# Side-chain swaps in a minibinder against glucosamine-6-phosphate deaminase

The target is glucosamine-6-phosphate deaminase from Bacillales, an enzyme of amino sugar metabolism.

Target sequence: MKIIKAANYENMSKRAADLVYRELKEKQIQVLGLATGGTPIGFYQEIIKEIQRDSLSLDWLYTVNLDEYIGLSPDHRNSYHAYMKKHFFQYVDIPLEQQLLPDGMSADPDKEAKRYEKLVEELGVDLQILGLGQNGHIGFNEPGSSFKGKTSVVDLAPSTIDANARFFEAEEEVPKQAITMGIATIMRSRKIILLASGAEKAEALKEVITGEVTEKIPGTILQQHLDITIIADKEALSLVE

Starting 76-residue minibinder: SLEAERARLKYIQDKIVAGLVKVYAKMKYTKTNNELDDPDAEKTLEKLRKELRKLKAARGKVIGLIEEVEALMAAQ

Predicted complex (target, then binder):
Amino acid sequence: MKIIKAANYENMSKRAADLVYRELKEKQIQVLGLATGGTPIGFYQEIIKEIQRDSLSLDWLYTVNLDEYIGLSPDHRNSYHAYMKKHFFQYVDIPLEQQLLPDGMSADPDKEAKRYEKLVEELGVDLQILGLGQNGHIGFNEPGSSFKGKTSVVDLAPSTIDANARFFEAEEEVPKQAITMGIATIMRSRKIILLASGAEKAEALKEVITGEVTEKIPGTILQQHLDITIIADKEALSLVE
Amino acid sequence: SLEAERARLKYIQDKIVAGLVKVYAKMKYTKTNNELDDPDAEKTLEKLRKELRKLKAARGKVIGLIEEVEALMAAQ
């Protein structure tokens, strides 16, 4: 476990972008696992600057995302397909057929989850970018999720549904489920970079670094990964010394 | 020289990466046409899985060798 202490969110984002950009430029990775949410936005902004500065082509790169909401089309502004286009894919030359996410509109989500699991396993993720939830979740693997879990349909936590509700006009439009890579799926990645920013992450991050490995705090499994780098700002590391 | 060996390994790495892109693309195409479990498509998928395993193994070895050469260069 390697820990990089950043001065703030912007420095964390720059440090992460520099590391990942080196991997891309040197072609040390071919399958890149991508995250959504607020934490990686700065990372995408910084790595886009480096890619565009050097005119680096990524037409050989496969990307895989951790999850997607069930019931949202790729064009829905709140889908993770749309998030990735908005924040990353529109700025780089990764072919569309190499930009892989679960299909949230599948008529059979359990079959889609199995399809996505097999696809991810066959590709082999070289580097997975992760964020950390305040409760220690990774992807949609909430507290109590099995460490042996594969890609599956999961029910969203009530707090996640409540947090999403403001982005929809009607309550019935708010996603209640997602397809997510399981913890076992994530742990098969060759390298993992975990990003954490802000004081609200400090308790979870302390457990991830120094706590007991427990399904009650899913991110603690990362202590067992052979090649994990944690890049976190001073506020997120405030309880680790 | 260590610089020449690094350049040779990087060239081999580039060829392996290009091969992986081709194998992944062929697998996706073949799976799209195998909705009815066509035996010819299954034979093709098995050949592609074998090639994928070979390319992944070669890539891991080349990455390890590049890291060794780079460590020696840094020690100079």

The site on the target combines nonpolar and aromatic residues (Val31, Trp60, Tyr62, Leu100, Leu119 and Leu123) with a polar stretch (Glu26, Lys27, Gln28 and Gln30) and the charged Lys118, Glu122 and Asp126. The binder faces it with two helices.

All structures and binding outcomes here come from computation, not from measurement. Each trial makes one swap in the working design, the best variant so far, and is compared with it.

## Trial 1: K28D

Replacing the binder's Lys28, on helix 1, with aspartate is predicted to be deleterious. Lysine hydrogen-bonds to the backbone of target Glu97, whereas the variant cannot be placed reliably on the target. A short, acidic side chain may be unable to replace that interaction, and Lys28 stays.

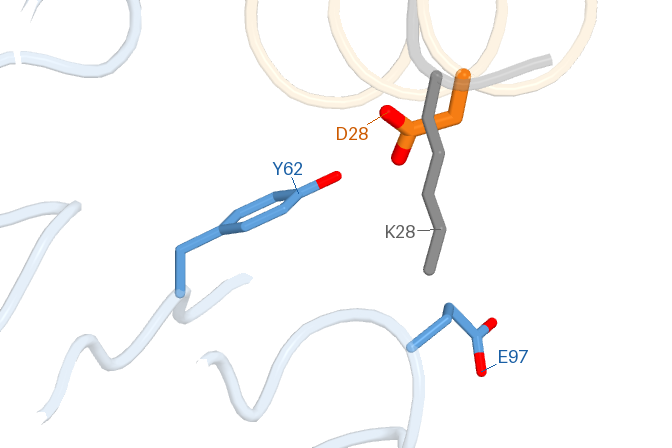
K28D overlaid on the earlier pose near target Tyr62 and Glu97, with the old side chain gray, the new one orange and target residues blue. Here and below, any dashes link polar atoms that lie close in one sampled model; some don't hold up in repeat predictions, and the text doesn't count them.

## Trial 2: E67R

With E67R on helix 2, the binder outperforms the working design in silico. Glu67 has no stable partner, but arginine forms a salt bridge with target Glu26 and a hydrogen bond with Gln28, despite lying near the target's positive Arg22. Removing a negative charge near Glu26 plausibly helps. Elsewhere, binder Glu35 pairs with target Lys111 and binder Arg59 bonds to target Gln30, while binder Tyr24 loses its bond to the target's Leu123 backbone. The swap is carried forward.

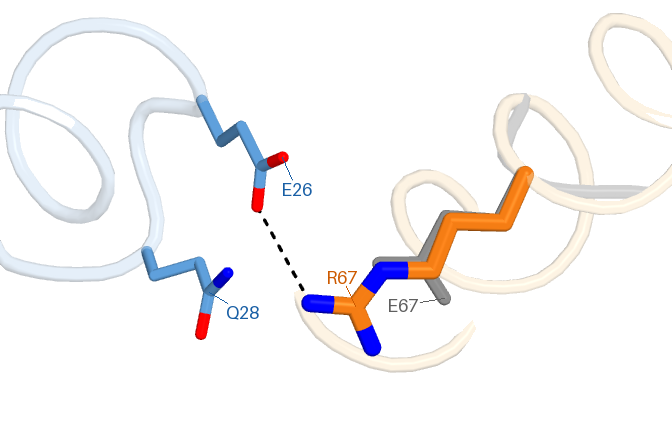
E67R with target Glu26 and Gln28, the old binder overlaid on the new pose.

## Trial 3: K28R

K28R underperforms by a wide margin in silico and is dropped. In the working design, binder Lys28 lies against target Leu100 and Leu119 while bonding to the Glu97 backbone. Arginine preserves the charge yet yields no dependable binding arrangement, suggesting that its broad, polar tip fits poorly beside these leucines.

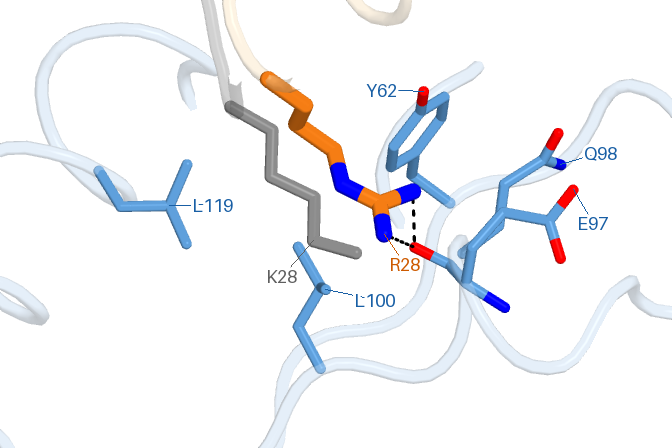
K28R among target Tyr62, Glu97, Gln98, Leu100 and Leu119.

## Trial 4: K28I

Isoleucine at the same position is predicted to be beneficial. It gives up the bond to target Glu97, keeps contact with Leu100 and Leu119, and adds Tyr62. A compact hydrocarbon probably suits this nonpolar patch better than a charged group does.

Binder Val17 and Val21 also gain backbone hydrogen bonds with target Gln30 and Tyr62, respectively, although packing against target Lys27 and Lys114 is lost. K28I joins E67R in the working design.

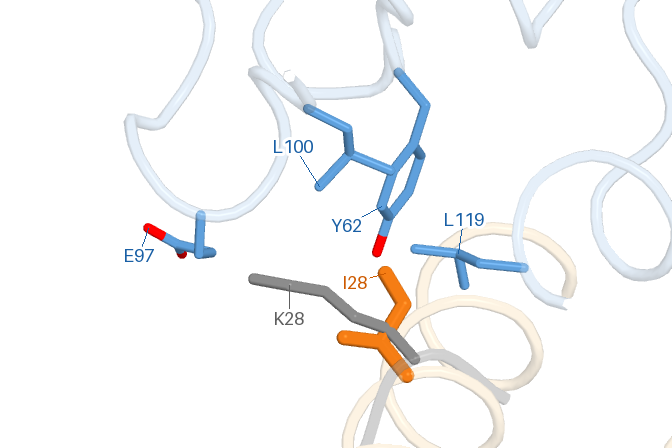
K28I beside target Tyr62, Glu97, Leu100 and Leu119.

## Trial 5: A25F

The helix 1 swap A25F is predicted to be neutral. Both residues make a backbone hydrogen bond with target Tyr62, and the added ring finds no new partner, which may explain the indifference. The binder keeps Ala25.

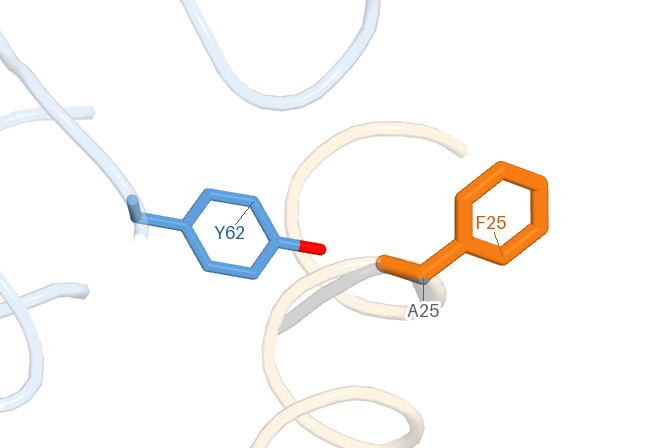
A25F next to target Tyr62.

## Trial 6: I28Y

Exchanging binder Ile28 for tyrosine is predicted to be strongly deleterious. Isoleucine nestles against target Tyr62, Leu100 and Leu119, while the variant's position on the target is uncertain. Together with the arginine result, this suggests limited room for a large side chain with a polar end. Ile28 remains.

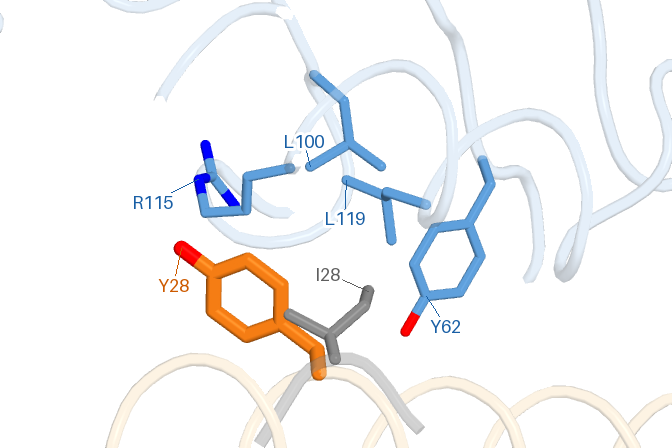
I28Y among target Tyr62, Leu100, Arg115 and Leu119.

## Trial 7: D37A

D37A, in a binder loop, leaves computed performance about level. Aspartate only grazes target Lys118, and alanine makes no lasting contact, so the opposite charges appear to contribute little. The swap is not adopted.

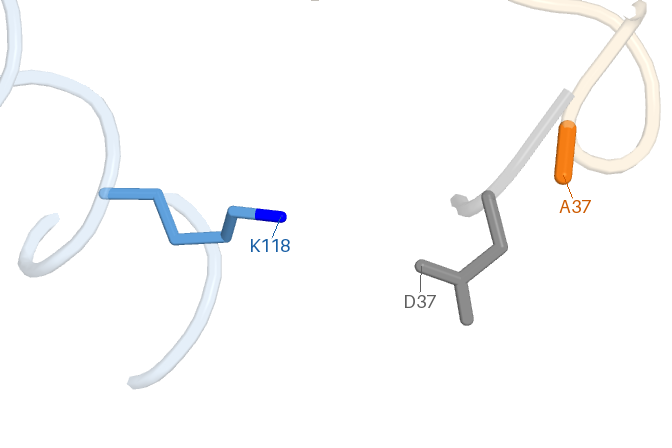
D37A near target Lys118.

## Trial 8: I63K

On helix 2, I63K underperforms in silico. Either side chain rests against target Gln28, and the variant even adds contact between binder Ile28 and target Leu123. The contacts do not explain the decline, and Ile63 is retained.

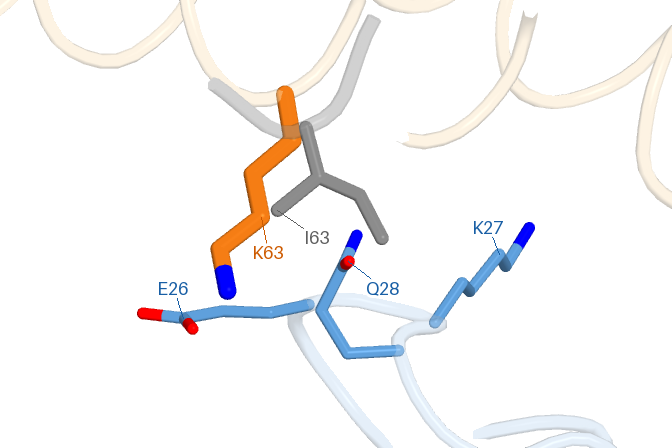
I63K alongside target Glu26, Lys27 and Gln28.

## Trial 9: M27G

The prediction for M27G on helix 1 is strongly deleterious. Binder Met27 leans on target Glu122, and with glycine no reliable complex emerges. Glycine removes that packing and tends to destabilize helices, so either effect could be responsible. Methionine stays.

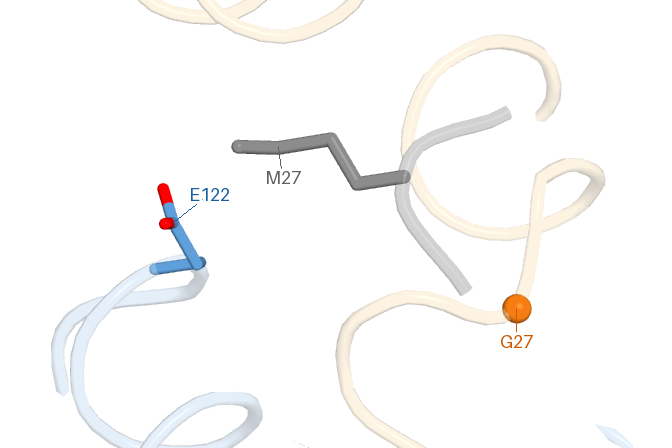
M27G overlaid on the earlier pose beside target Glu122.

## Trial 10: V21I

Enlarging binder Val21 on helix 1 to isoleucine is predicted to be neutral. Contact with target Trp60 persists, but the backbone hydrogen bond with Tyr62 disappears and contacts around target Gln30 rearrange. The Trp60 surface seems to accept either branched side chain, and the working design keeps valine.

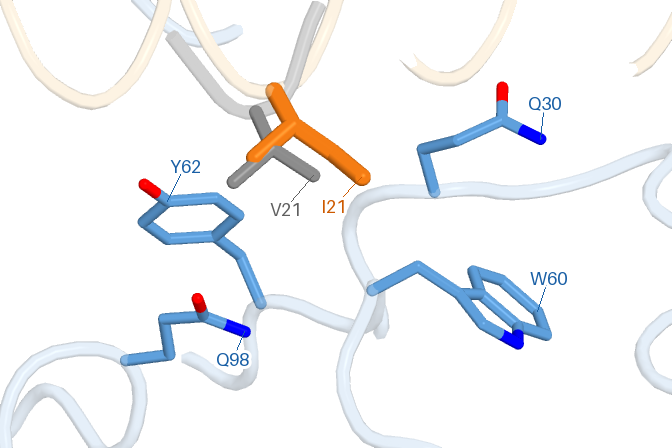
V21I with target Gln30, Trp60, Tyr62 and Gln98.

## Trial 11: E35Y

The loop swap E35Y roughly matches the working design in silico and is set aside. By this stage binder Glu35 only brushes target Lys111, and tyrosine does the same. The position appears peripheral, despite its earlier salt bridge.

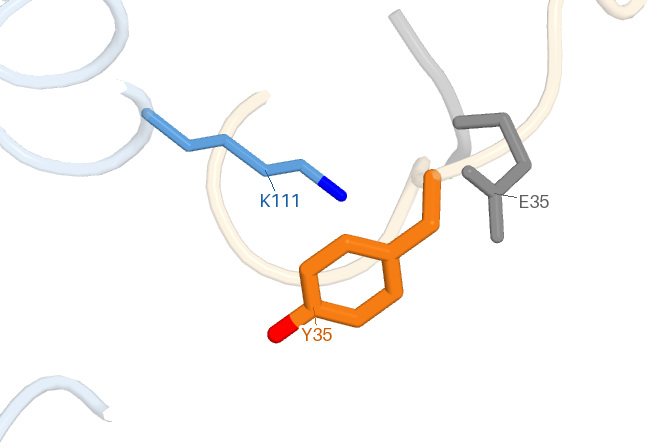
E35Y near target Lys111.

## Trial 12: R67H

Histidine in place of binder Arg67 is predicted to be neutral. The salt bridge to target Glu26 and the hydrogen bond to Gln28 both fade to marginal contacts. The benefit of E67R may therefore owe more to removing glutamate than to arginine's particular bonds. Arg67 is kept.

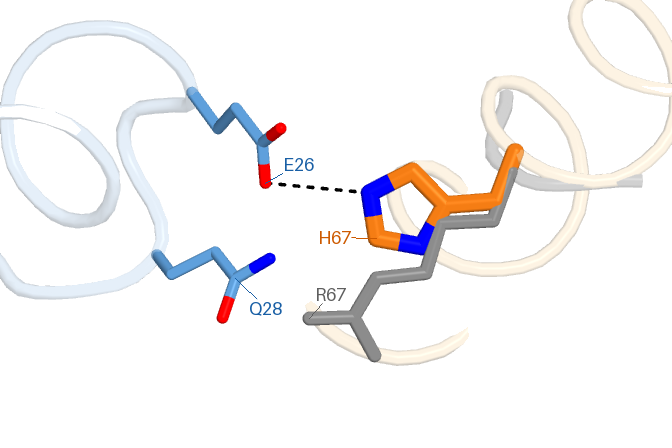
R67H facing target Glu26 and Gln28.

## Trial 13: Q13Y

The helix 1 variant Q13Y underperforms in silico. Binder Gln13 hydrogen-bonds to the backbone of target Glu26, whereas tyrosine bonds to the Lys27 backbone and lies against that residue. Farther along the binder helix, Val17 trades its bond with target Gln30 for packing, Tyr24 loses contact with Gln30, and Ile28 with target Leu119. The larger ring may shift how the helix sits, and the swap is dropped.

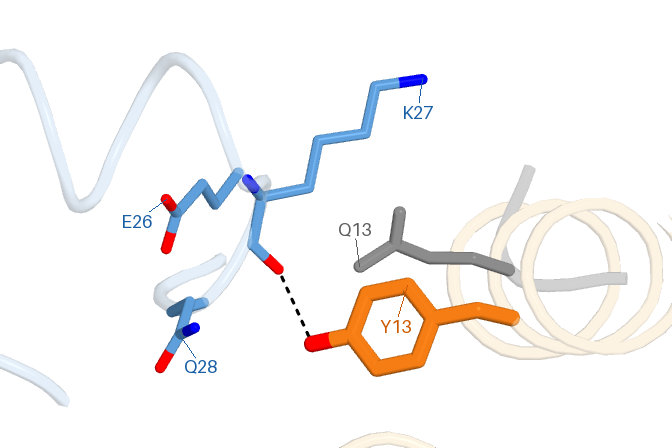
Q13Y beside target Glu26, Lys27 and Gln28.

## Trial 14: Y24R

Y24R, also on helix 1, is predicted to be deleterious. Binder Tyr24 contacts target Gln30, Val31, Tyr62 and Leu123, and in this comparison bonds to the Leu123 backbone. Arginine keeps the same partners, now hydrogen-bonding to Gln30, so contacts alone say little. A likely cost is placing a charge against nonpolar surface that an aromatic ring covers well. Tyr24 stays.

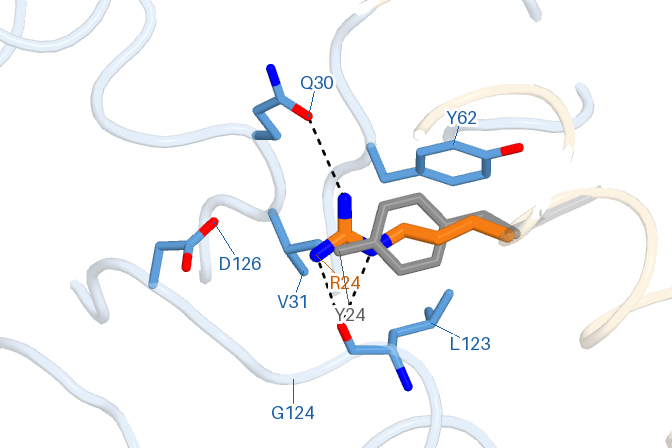
Y24R among target Gln30, Val31, Tyr62, Leu123, Gly124 and Asp126.

## Trial 15: R59N

R59N on helix 2 outperforms the working design by a large margin in silico. Arginine's salt bridge with target Asp126 gives way to a hydrogen bond from asparagine to the target's Lys27 backbone. Binder Lys56 now pairs with Asp126, and binder Met27 and Leu45 gain packing against target Leu123 and Glu122, respectively, although binder Val17 loses its bond to target Gln30.

The shorter side chain may let both helices settle more favorably while a neighbor takes over the charge pairing. R59N enters the working design.

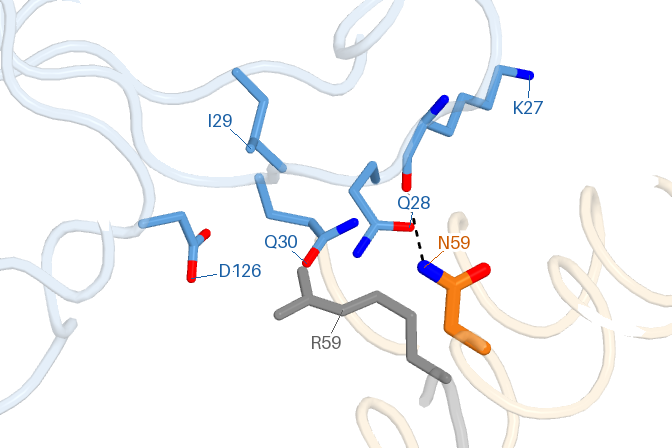
R59N with target Lys27, Gln28, Ile29, Gln30 and Asp126.

## Trial 16: N59Y

Changing binder Asn59 to tyrosine is predicted to be strongly deleterious. Tyrosine keeps the bond to the target's Lys27 backbone and adds hydrogen bonds and packing with Gln28 and Gln30. However, binder Tyr24, Met27 and Lys31 lose contact with target Gln30, Leu123 and Leu119, respectively. The bulky ring seems to gain local contacts at the expense of helix 1, and Asn59 is retained.

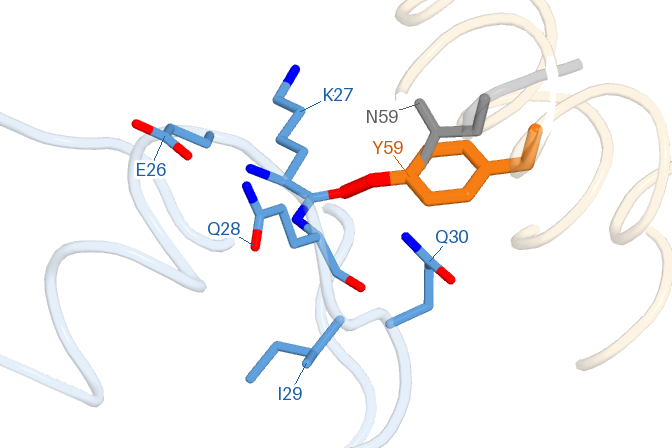
N59Y alongside target Glu26, Lys27, Gln28, Ile29 and Gln30.

## The final design: K28I/R59N/E67R

The best design in the series carries K28I/R59N/E67R. It far outperforms the start in silico, and its interface is modelled with confidence.

Final sequence: SLEAERARLKYIQDKIVAGLVKVYAKMIYTKTNNELDDPDAEKTLEKLRKELRKLKAANGKVIGLIREVEALMAAQ

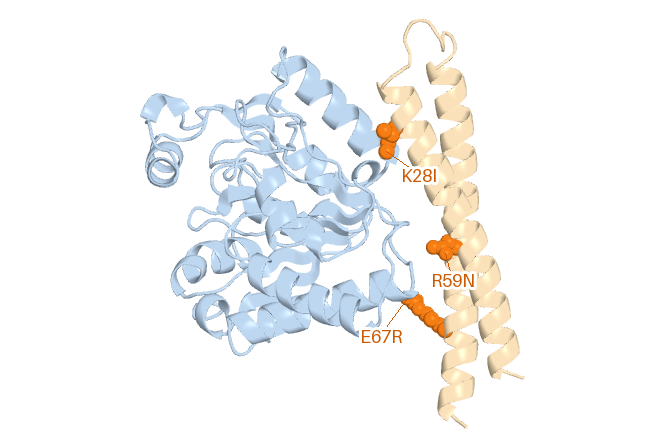
The final complex, with the target pale blue, the binder pale orange and the K28I/R59N/E67R side chains as orange spheres.

## What this target wants from a binder

The predictions favor a largely nonpolar face on binder helix 1. Compact Ile28 meets target Tyr62, Leu119 and Leu123, aromatic Tyr24 covers target Val31, Tyr62 and Leu123, and Met27 lies against target Glu122 and Leu123. Valine or isoleucine at binder position 21 suits target Trp60. Near the polar stretch, glutamine is preferred to tyrosine at binder position 13.

On helix 2, the predictions favor small, polar Asn59 beside the target's Lys27 backbone, isoleucine over lysine at position 63, and arginine or histidine over glutamate at position 67. Binder Asp14, Arg49 and Lys56 form modelled salt bridges with target Lys27, Glu122 and Asp126, respectively, though no swap tests them. The swaps at binder positions 25, 35 and 37 make little computed difference.

The binder choices predicted to be unfavorable are charged residues or tyrosine at 28, glycine at 27, arginine at 24, and the bulky arginine or tyrosine at 59. Overall, the predictions favor side chains whose size and polarity fit their surroundings, even when an alternative makes more local contacts.